Changing a nanobody against EthD

The target is EthD, an ethyl tert-butyl ether degradation protein from Actinomycetes.

Target sequence: MTNTLLALYNQPKDPAAFDRHYEETHSELGLAFPGLQSFSGTHPDLGADGSPAPYYFVAILTFDDEDALSAALASPAGEAAVADLANFAGAGVTLLHGPTTVYK

Starting nanobody, numbered sequentially along the chain: DVQLVESGGGSVQAGGSLRLSCAASGRTRSIKVMAWFRQAPGKEREFVVAILGRGIGASYADSVKGRFTISVDNAKDTVYLQMNSLKPEDTAVYYCAALRNLQLFSEDADYWGLGTQVTVSS

This is the structural model for those sequences.
């Protein structure tokens, strides 16, 4: 069953620097994950009242199954991606993962 | 519940080394992240390093990268921070933190130790 890794990034002190580092460096580290099926990200819109979204950026990575996701995180590519987080995500990041149910 | 006990702090001259330990006890299997933070007098608490899982990967602050090394002894539920090439700027109270979720760099840790003092003199 497809497994999804979500990276939920808190609002950075310098959003432009966050985006530049992610686009120029961190995304390439994510693309190097073995068994990666898909990789996308989104900057959530503001709330209806104009308040900031709970997260600044959400990365979405999918893998063929739980074992593929676990192996990717344990791989040299996964180690490099984790090591890079301190370079741009110092305001905080939460990693979630689990099975994906497809409704369409 | 989880309890964290730091040890290994002390005084050292610049260029010296210290090794900090953080022993976790209680429901330690729930811990997903172990981290070190530090706070110098009059400054905000700052992130030093985090280690994910049982040693899958680590992320270091730029100010300590190449000088500090985190490691874990999974049999003892203990993490270590080897601090080499210490500078006066490293003087702070060092806190061990633990999180039940894969959260990095967050000061909203689930568990905190009481801290251990590190003093680096010129």
């Amino acid at each position: 069953m497809t497994n999804t890794l979500l990276a939920l990034y808190n609002q950075p002190k310098d959003p432009a620097a966050f985006d530049r580092h992610y686009e120029e460096t961190h995304s390439e580290l994510g693309l190097a994950f073995p068994g990666l099926q898909s990789f996308s990200g989104t900057h959530p819109d503001l709330g209806a009242d104009g308040s900031p979204a709970p997260y600044y950026f959400v990365a979405i990575l999918t893998f063929d199954d739980e074992d593929a996701l676990s192996a990717a995180l344990a791989s040299p590519a996964g180690e490099a991606a984790v090591a890079d987080l301190a370079n741009f995500a110092g305001a905080g990041v939460t990693l979630l993962h689990g099975p994906t149910t497809v409704y369409k | 519940d989880v309890q964290l006990v730091e040890s290994g702090g002390g005084s050292v001259q610049a260029g010296g080394s210290l090794r900090l330990s953080c022993a976790a006890s209680g429901r330690t299997r729930s811990i997903k992240v172990m981290a070190w933070f530090r706070q110098a007098p009059g400054k905000e608490r700052e992130f030093v390093v985090a280690i994910l899982g049982r040693g899958i990967g680590a992320s270091y602050a730029d100010s300590v990268k190449g000088r500090f090394t985190i490691s874990v002894d999974n049999a003892k539920d203990t993490v270590y921070l080897q601090m080499n090439s210490l500078k006066p700027e490293d003087t702070a109270v060092y806190y061990c933190a633990a999180l039940r979720n894969l959260q990095l760099f967050s000061e909203d840790a689930d568990y905190w130790g009481l801290g251990t003092q590190v003093t680096v003199s010129s």

All structures and effects on binding here are computed predictions, presumably reasonable guesses, and none is measured.

How do the nanobody changes Gly57Asp and Phe105Met alter affinity for the target?

Result: They probably lower it greatly, by prediction, so the starting design remains the reference. Phe105 in CDR3 rests against target Leu85, Ala86, Ala89, Gly90, Gly92 and Val93, while Gly57 in CDR2 grazes target Val82. The mutant cannot be placed reliably. Removing a ring from this largely nonpolar patch could be responsible, as could putting a charge beside a valine.

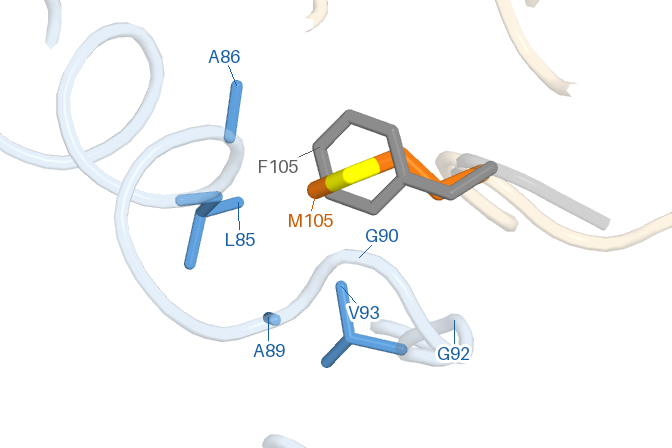
Phe105Met beside target Leu85, Ala86, Ala89, Gly90, Gly92 and Val93, with the old side chain gray, the new one orange and target residues blue. Throughout, dashed lines are the polar contacts of just the one model drawn; some don't hold up in repeat predictions, and the text doesn't count them.

True or false: the mutant with Leu102Met and Gln103Thr would outperform the reference in binding.

Result: True, it is predicted to do so by far, and it becomes the reference. Like leucine, Met102 lies against target Leu95 and shares a backbone hydrogen bond with it. Where Gln103 only leans on target Thr94, Thr103 makes a hydrogen bond, although binder Leu104 loses touch with target Leu85. Threonine favors an extended backbone and plausibly suits pairing with this target strand, but methionine may share the credit.

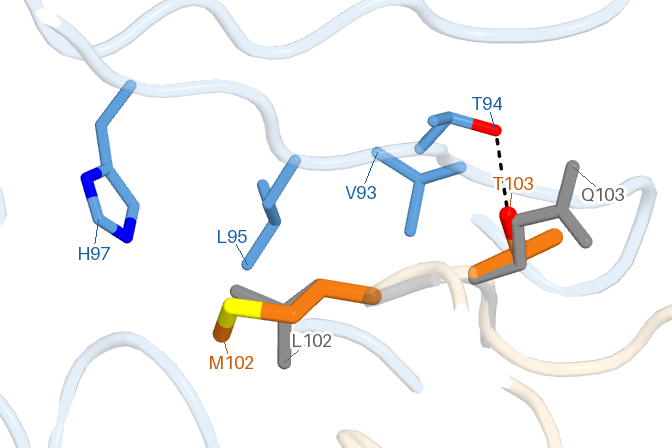
Leu102Met and Gln103Thr beside target Val93, Thr94, Leu95 and His97.

How does the mutant with Ala58Val and Leu104Met bind compared with the reference?

Result: It is predicted to bind much more weakly and is dropped. Binder position 58 skims target Val82 and Ala83 either way. Met104 keeps leucine's backbone hydrogen bond and contact with target Val93, and also reaches target Leu85 and Leu95. These contacts do not explain the loss: touching more of the target need not help.

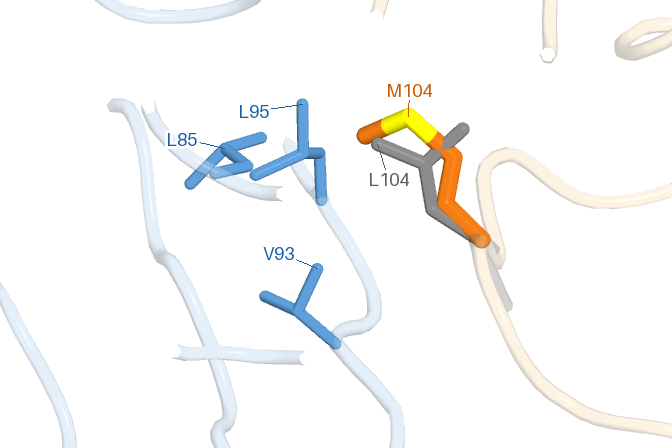
Leu104Met beside target Leu85, Val93 and Leu95.

How would you describe the impact of Leu52Tyr and Phe105Leu on binding?

Result: Strongly negative, as modelled, and the reference stays. Binder Leu52 sits against Val82 on a target helix, and Phe105 covers the patch from target Leu85 to Val93. The mutant has no dependable placement. Tyrosine may be too bulky for the first site, or leucine too small for the second.

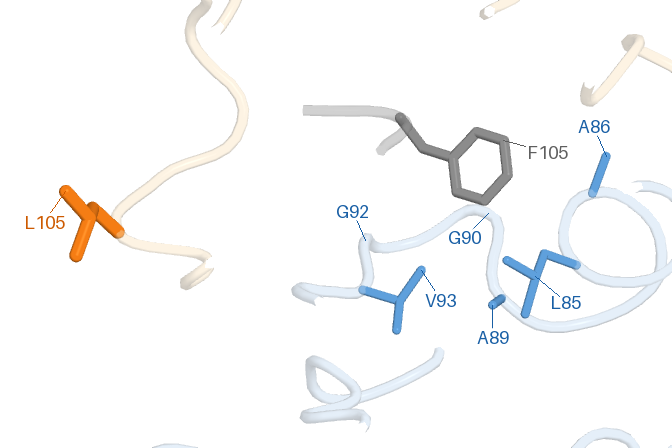
Phe105Leu, laid onto the reference pose, beside target Leu85, Ala86, Ala89, Gly90, Gly92 and Val93.

Do Gly57Arg and Thr103Asp favor binding or disfavor it?

Result: They are expected to disfavor it heavily, and neither is kept. In the reference, Gly57 brushes target Val82 and Thr103 hydrogen-bonds to target Thr94; the mutant's position is uncertain. Arginine might crowd the helix, and aspartate is generally a poor strand former.

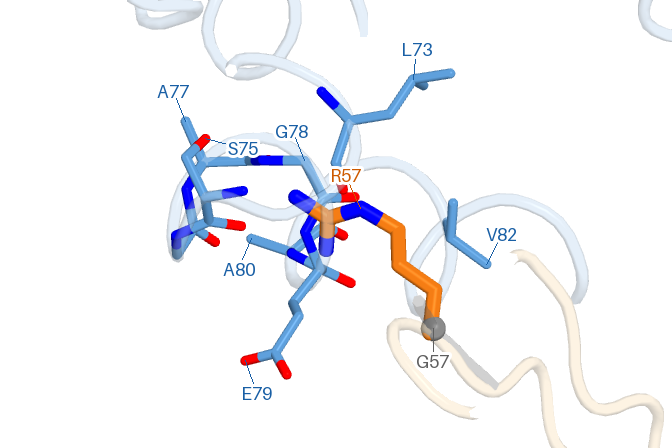
Gly57Arg, laid onto the reference pose, near target Leu73, Gly78, Glu79 and Val82.

Do Met102Phe and Thr103Gln help or hurt?

Result: They hurt predicted binding badly, so the reference stands. Its contacts with target Leu95 and Thr94 give way to no trustworthy arrangement. Glutamine restores a residue that earlier lacked the hydrogen bond to Thr94, and a rigid ring may fit beside Leu95 less readily than flexible methionine.

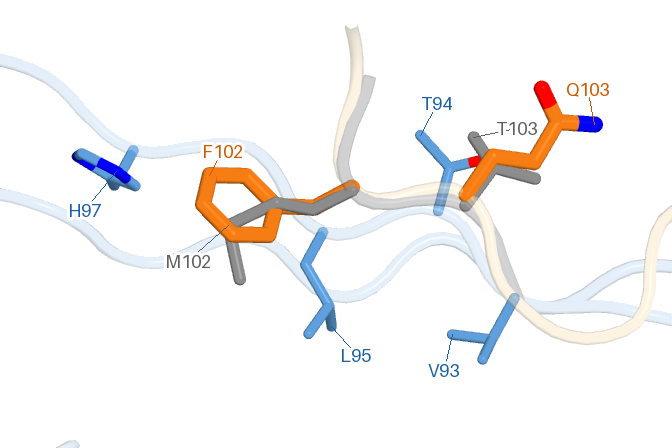
Met102Phe and Thr103Gln beside target Val93, Thr94, Leu95 and His97.

How do Leu52Arg and Ala58Gly change affinity?

Result: Computed affinity falls sharply, and both are discarded. Leu52 meets target Val82 and Ala58 lightly touches target Val82 and Ala83, but the mutant finds no clear seat. A charge against nonpolar valine could be costly, and glycine could loosen CDR2.

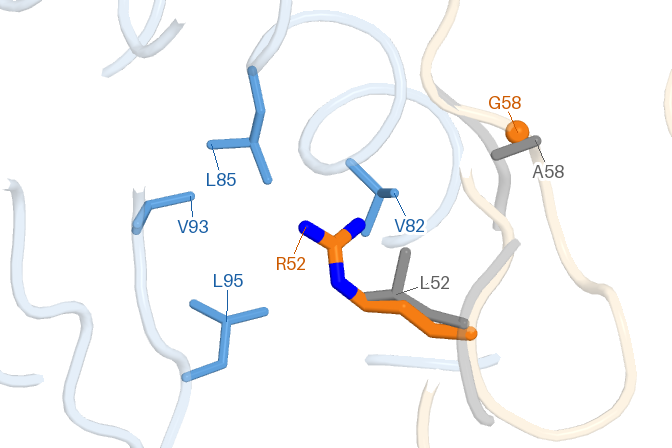
Leu52Arg and Ala58Gly, laid onto the reference pose, with target Val82, Leu85, Val93 and Leu95.

True or false: the mutant with Thr103Pro and Phe105Trp would outperform the reference.

Result: False, it is predicted to fall far short and is set aside. No reliable complex emerges. Proline constrains the backbone and has no hydroxyl to offer target Thr94, while tryptophan may overfill phenylalanine's place by target Gly90 and Gly92.

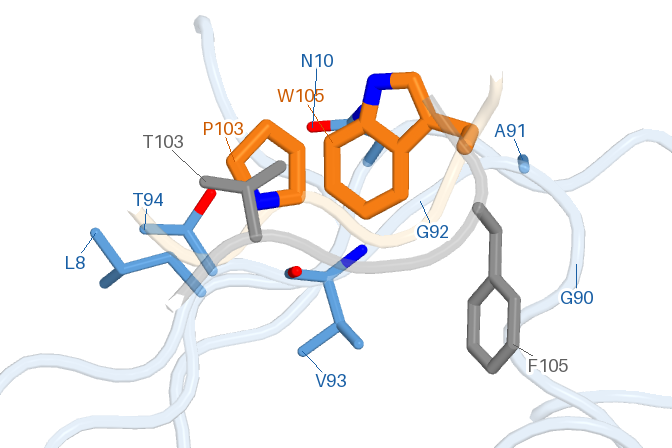
Thr103Pro and Phe105Trp, laid onto the reference pose, near target Leu8, Asn10 and Gly90 through Thr94.

How does the mutant with Ile56Met and Gly57Arg bind compared with the reference?

Result: Far more weakly, by prediction, so nothing carries forward. Ile56 rests on target Leu73 and Gly57 skirts target Val82, whereas the mutant's contacts cannot be trusted. Arginine at 57 has now appeared in two unplaceable mutants, which suggests limited room without proving it.

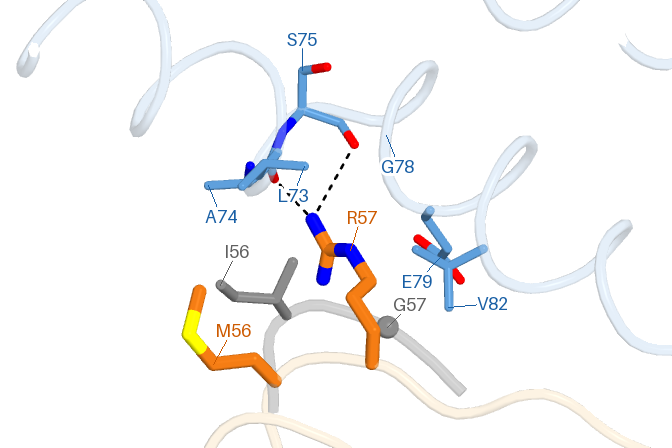
Ile56Met and Gly57Arg near target Leu73, Ala74, Glu79 and Val82.

How would you describe the impact of Ile56Lys and Ser106Thr?

Result: Positive, most likely, according to the prediction, and this mutant becomes the reference. Isoleucine's contact with target Leu73 gives way to lysine's glancing touches on target Ser70, Leu73 and Glu79. Binder position 106 has no consistent partner before or after. Lysine may suit an exposed edge near acidic Glu79, but the contacts do not clearly account for the gain.

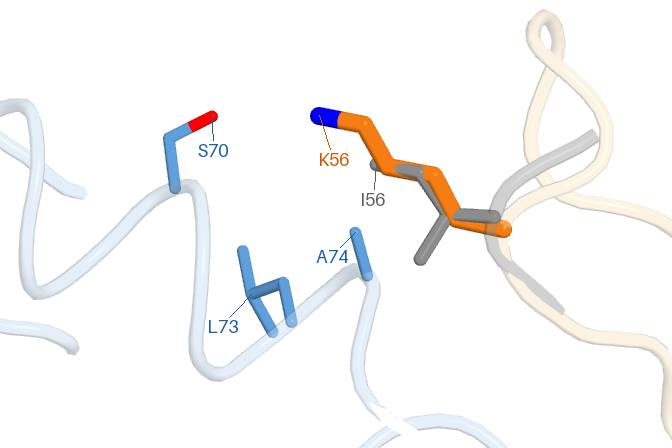
Ile56Lys beside target Ser70, Leu73 and Ala74.

Do Leu52Phe and Arg54Lys favor binding or disfavor it?

Result: They strongly disfavor it, as modelled, and are dropped. The mutant's placement is unresolved. Arg54 has no lasting target contact and lysine preserves its charge, so suspicion falls more on the ring that replaces leucine against target Val82.

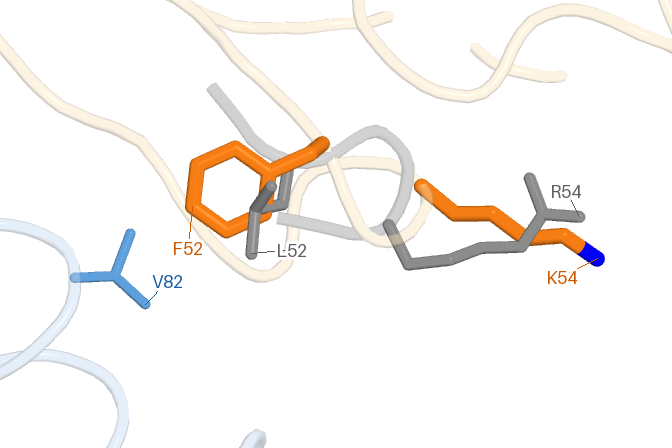
Leu52Phe and Arg54Lys with target Val82.

Do Leu52Phe and Ala58Ser help or hurt?

Result: They are expected to hurt greatly, leaving the reference in place. Again no convincing complex forms. Serine adds polarity where alanine grazes target Val82 and Ala83, but the recurrence of Phe52 suggests that being hydrophobic is not enough beside Val82, and that shape matters too.

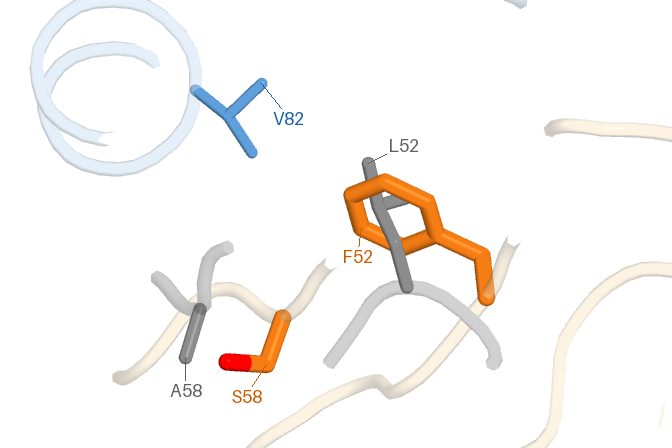
Leu52Phe and Ala58Ser with target Val82.

How do Gly57Val and Thr103His change affinity?

Result: They lower predicted affinity steeply, and neither is retained. Gly57 lies just within reach of target Glu79 and Val82, and Thr103 bonds to target Thr94; the mutant cannot be positioned with confidence. Branched valine may crowd the helix, or histidine may miss threonine's hydrogen-bond geometry.

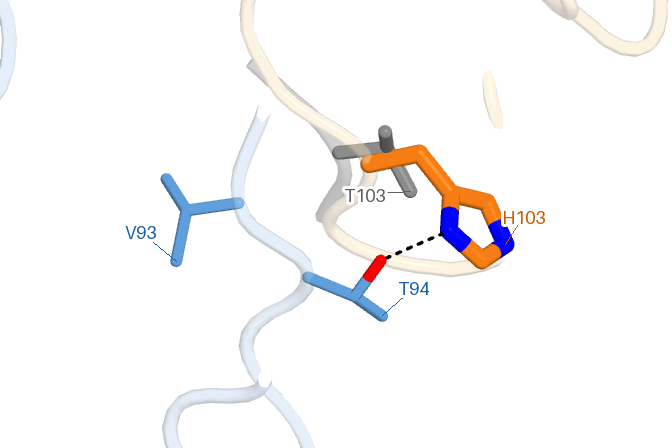
Thr103His beside target Val93 and Thr94.

True or false: the mutant with Leu52Val and Leu104Ser would outperform the reference.

Result: False, it is modelled as much weaker and is discarded. The nanobody sits differently: Val52 meets target Thr25, Glu28 and Leu29 instead of Val82, and Ser104 has no stable contact where leucine held target Val93. Shrinking both leucines may remove too much nonpolar surface to hold the original arrangement.

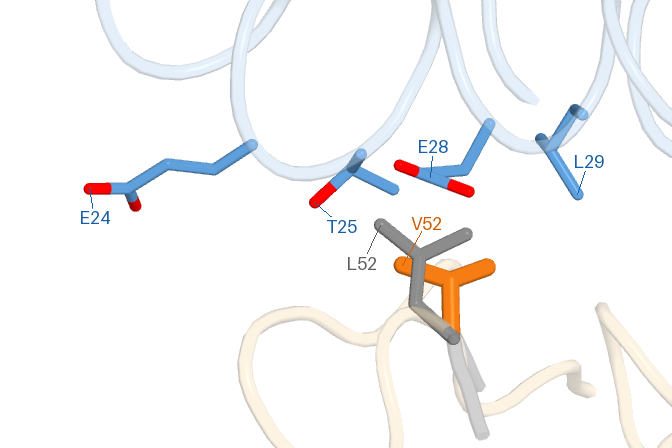
Leu52Val beside target Glu24, Thr25, Glu28 and Leu29, with the old binder laid onto the new pose.

How does the mutant with Ser59Thr and Met102Gln bind compared with the reference?

Result: More weakly, by prediction, so the reference holds. Thr59 keeps serine's hydrogen bonds to the backbone of target Val82, Ala83 and Ala86, and adds close contact with Ala83. Gln102 keeps the backbone bond and contact with target Leu95. No lost contact explains the decline, though a polar amide may suit Leu95 less well than methionine does.

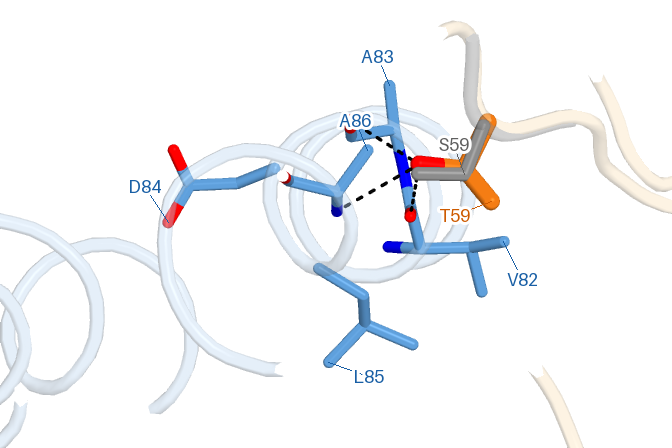
Ser59Thr beside target Val82 through Ala86.

How would you describe the impact of Met102Gln and Thr103Val?

Result: Negative, most likely, as computed, and neither is kept. Gln102 again preserves the contacts with target Leu95, and binder Ser59 gains contact with target Ala83. Valine resembles threonine without the hydroxyl, and touches target Thr94 without a hydrogen bond. That loss may matter, but it cannot be separated from the effect of glutamine.

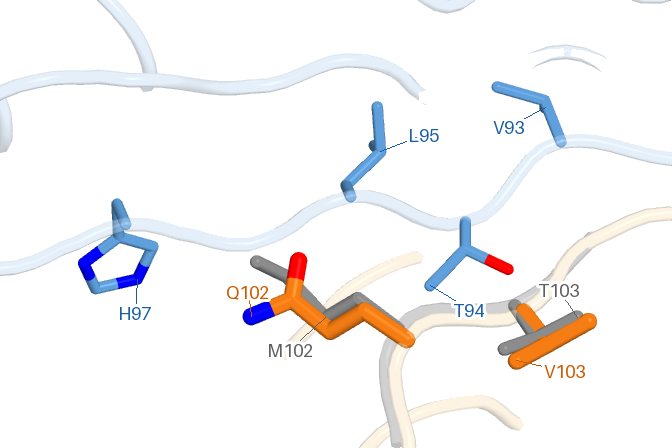
Met102Gln and Thr103Val beside target Val93, Thr94, Leu95 and His97.

Do Lys56Arg and Thr103Ser favor binding or disfavor it?

Result: They are predicted to disfavor it, and the reference stays. Arg56 settles against target Ala74 in place of lysine's light touches, and Ser103 retains the hydrogen bond to target Thr94. Perhaps threonine's branch helps shape the backbone, or arginine suits this edge less well.

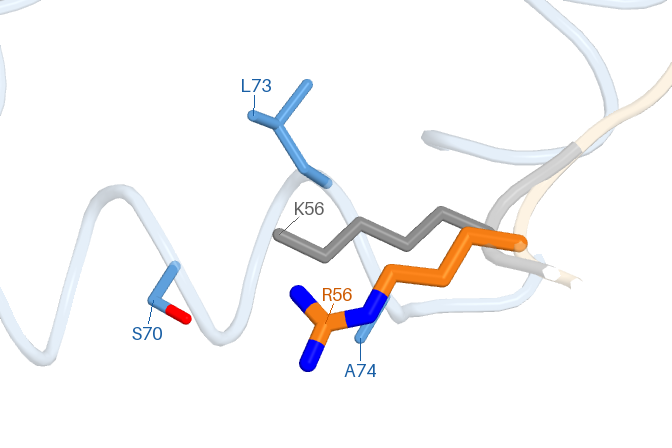
Lys56Arg beside target Ser70, Leu73 and Ala74.

Do Gly57Ala and Leu99His help or hurt?

Result: They help predicted binding, and both carry forward. Ala57 nestles against target Glu79 and Val82, which glycine only brushes, and binder Ser59 gains contact with target Ala83. A methyl group plausibly fills a space too tight for aspartate, arginine or valine. Binder position 99 has no persistent target contact either way, though histidine could contribute indirectly.

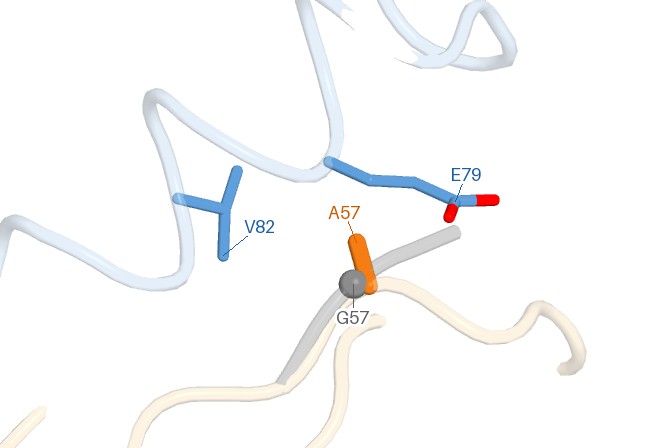
Gly57Ala beside target Glu79 and Val82.

This mutant is the best design overall, with a confidently modelled interface and predicted binding far better than at the start. It carries Ile56Lys, Gly57Ala, Leu99His, Leu102Met, Gln103Thr and Ser106Thr.

Final sequence: DVQLVESGGGSVQAGGSLRLSCAASGRTRSIKVMAWFRQAPGKEREFVVAILGRGKAASYADSVKGRFTISVDNAKDTVYLQMNSLKPEDTAVYYCAAHRNMTLFTEDADYWGLGTQVTVSS

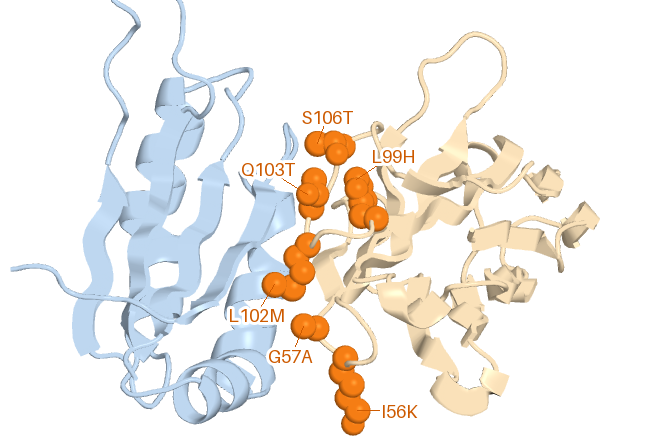
The whole final complex, with the target pale blue, the binder pale orange and side chains that differ from the start as orange spheres.

What, then, does this target want from a binder? The predictions favor a CDR3 that pairs with the target strand, with binder positions 102 and 104 making backbone hydrogen bonds to target Leu95 and Val93. They favor flexible, nonpolar methionine at 102, threonine at 103 to hydrogen-bond with target Thr94, leucine at 104, and phenylalanine at 105 to cover the patch where helix, loop and strand meet.

Along the target helix, they favor binder Leu52 against target Val82, small alanines at 57 and 58, and Ser59 bonding to the helix backbone, with lysine at 56 on the edge. Framework Lys65 hydrogen-bonds to target Asn87, though no mutant tests it.

The predictions argue against aromatic, charged or shorter replacements for binder Leu52, side chains larger than alanine at 57, glutamine or phenylalanine at 102, and the tested replacements for Thr103, Leu104 and Phe105. Because every mutant carries two changes, each of these single-position preferences remains an inference.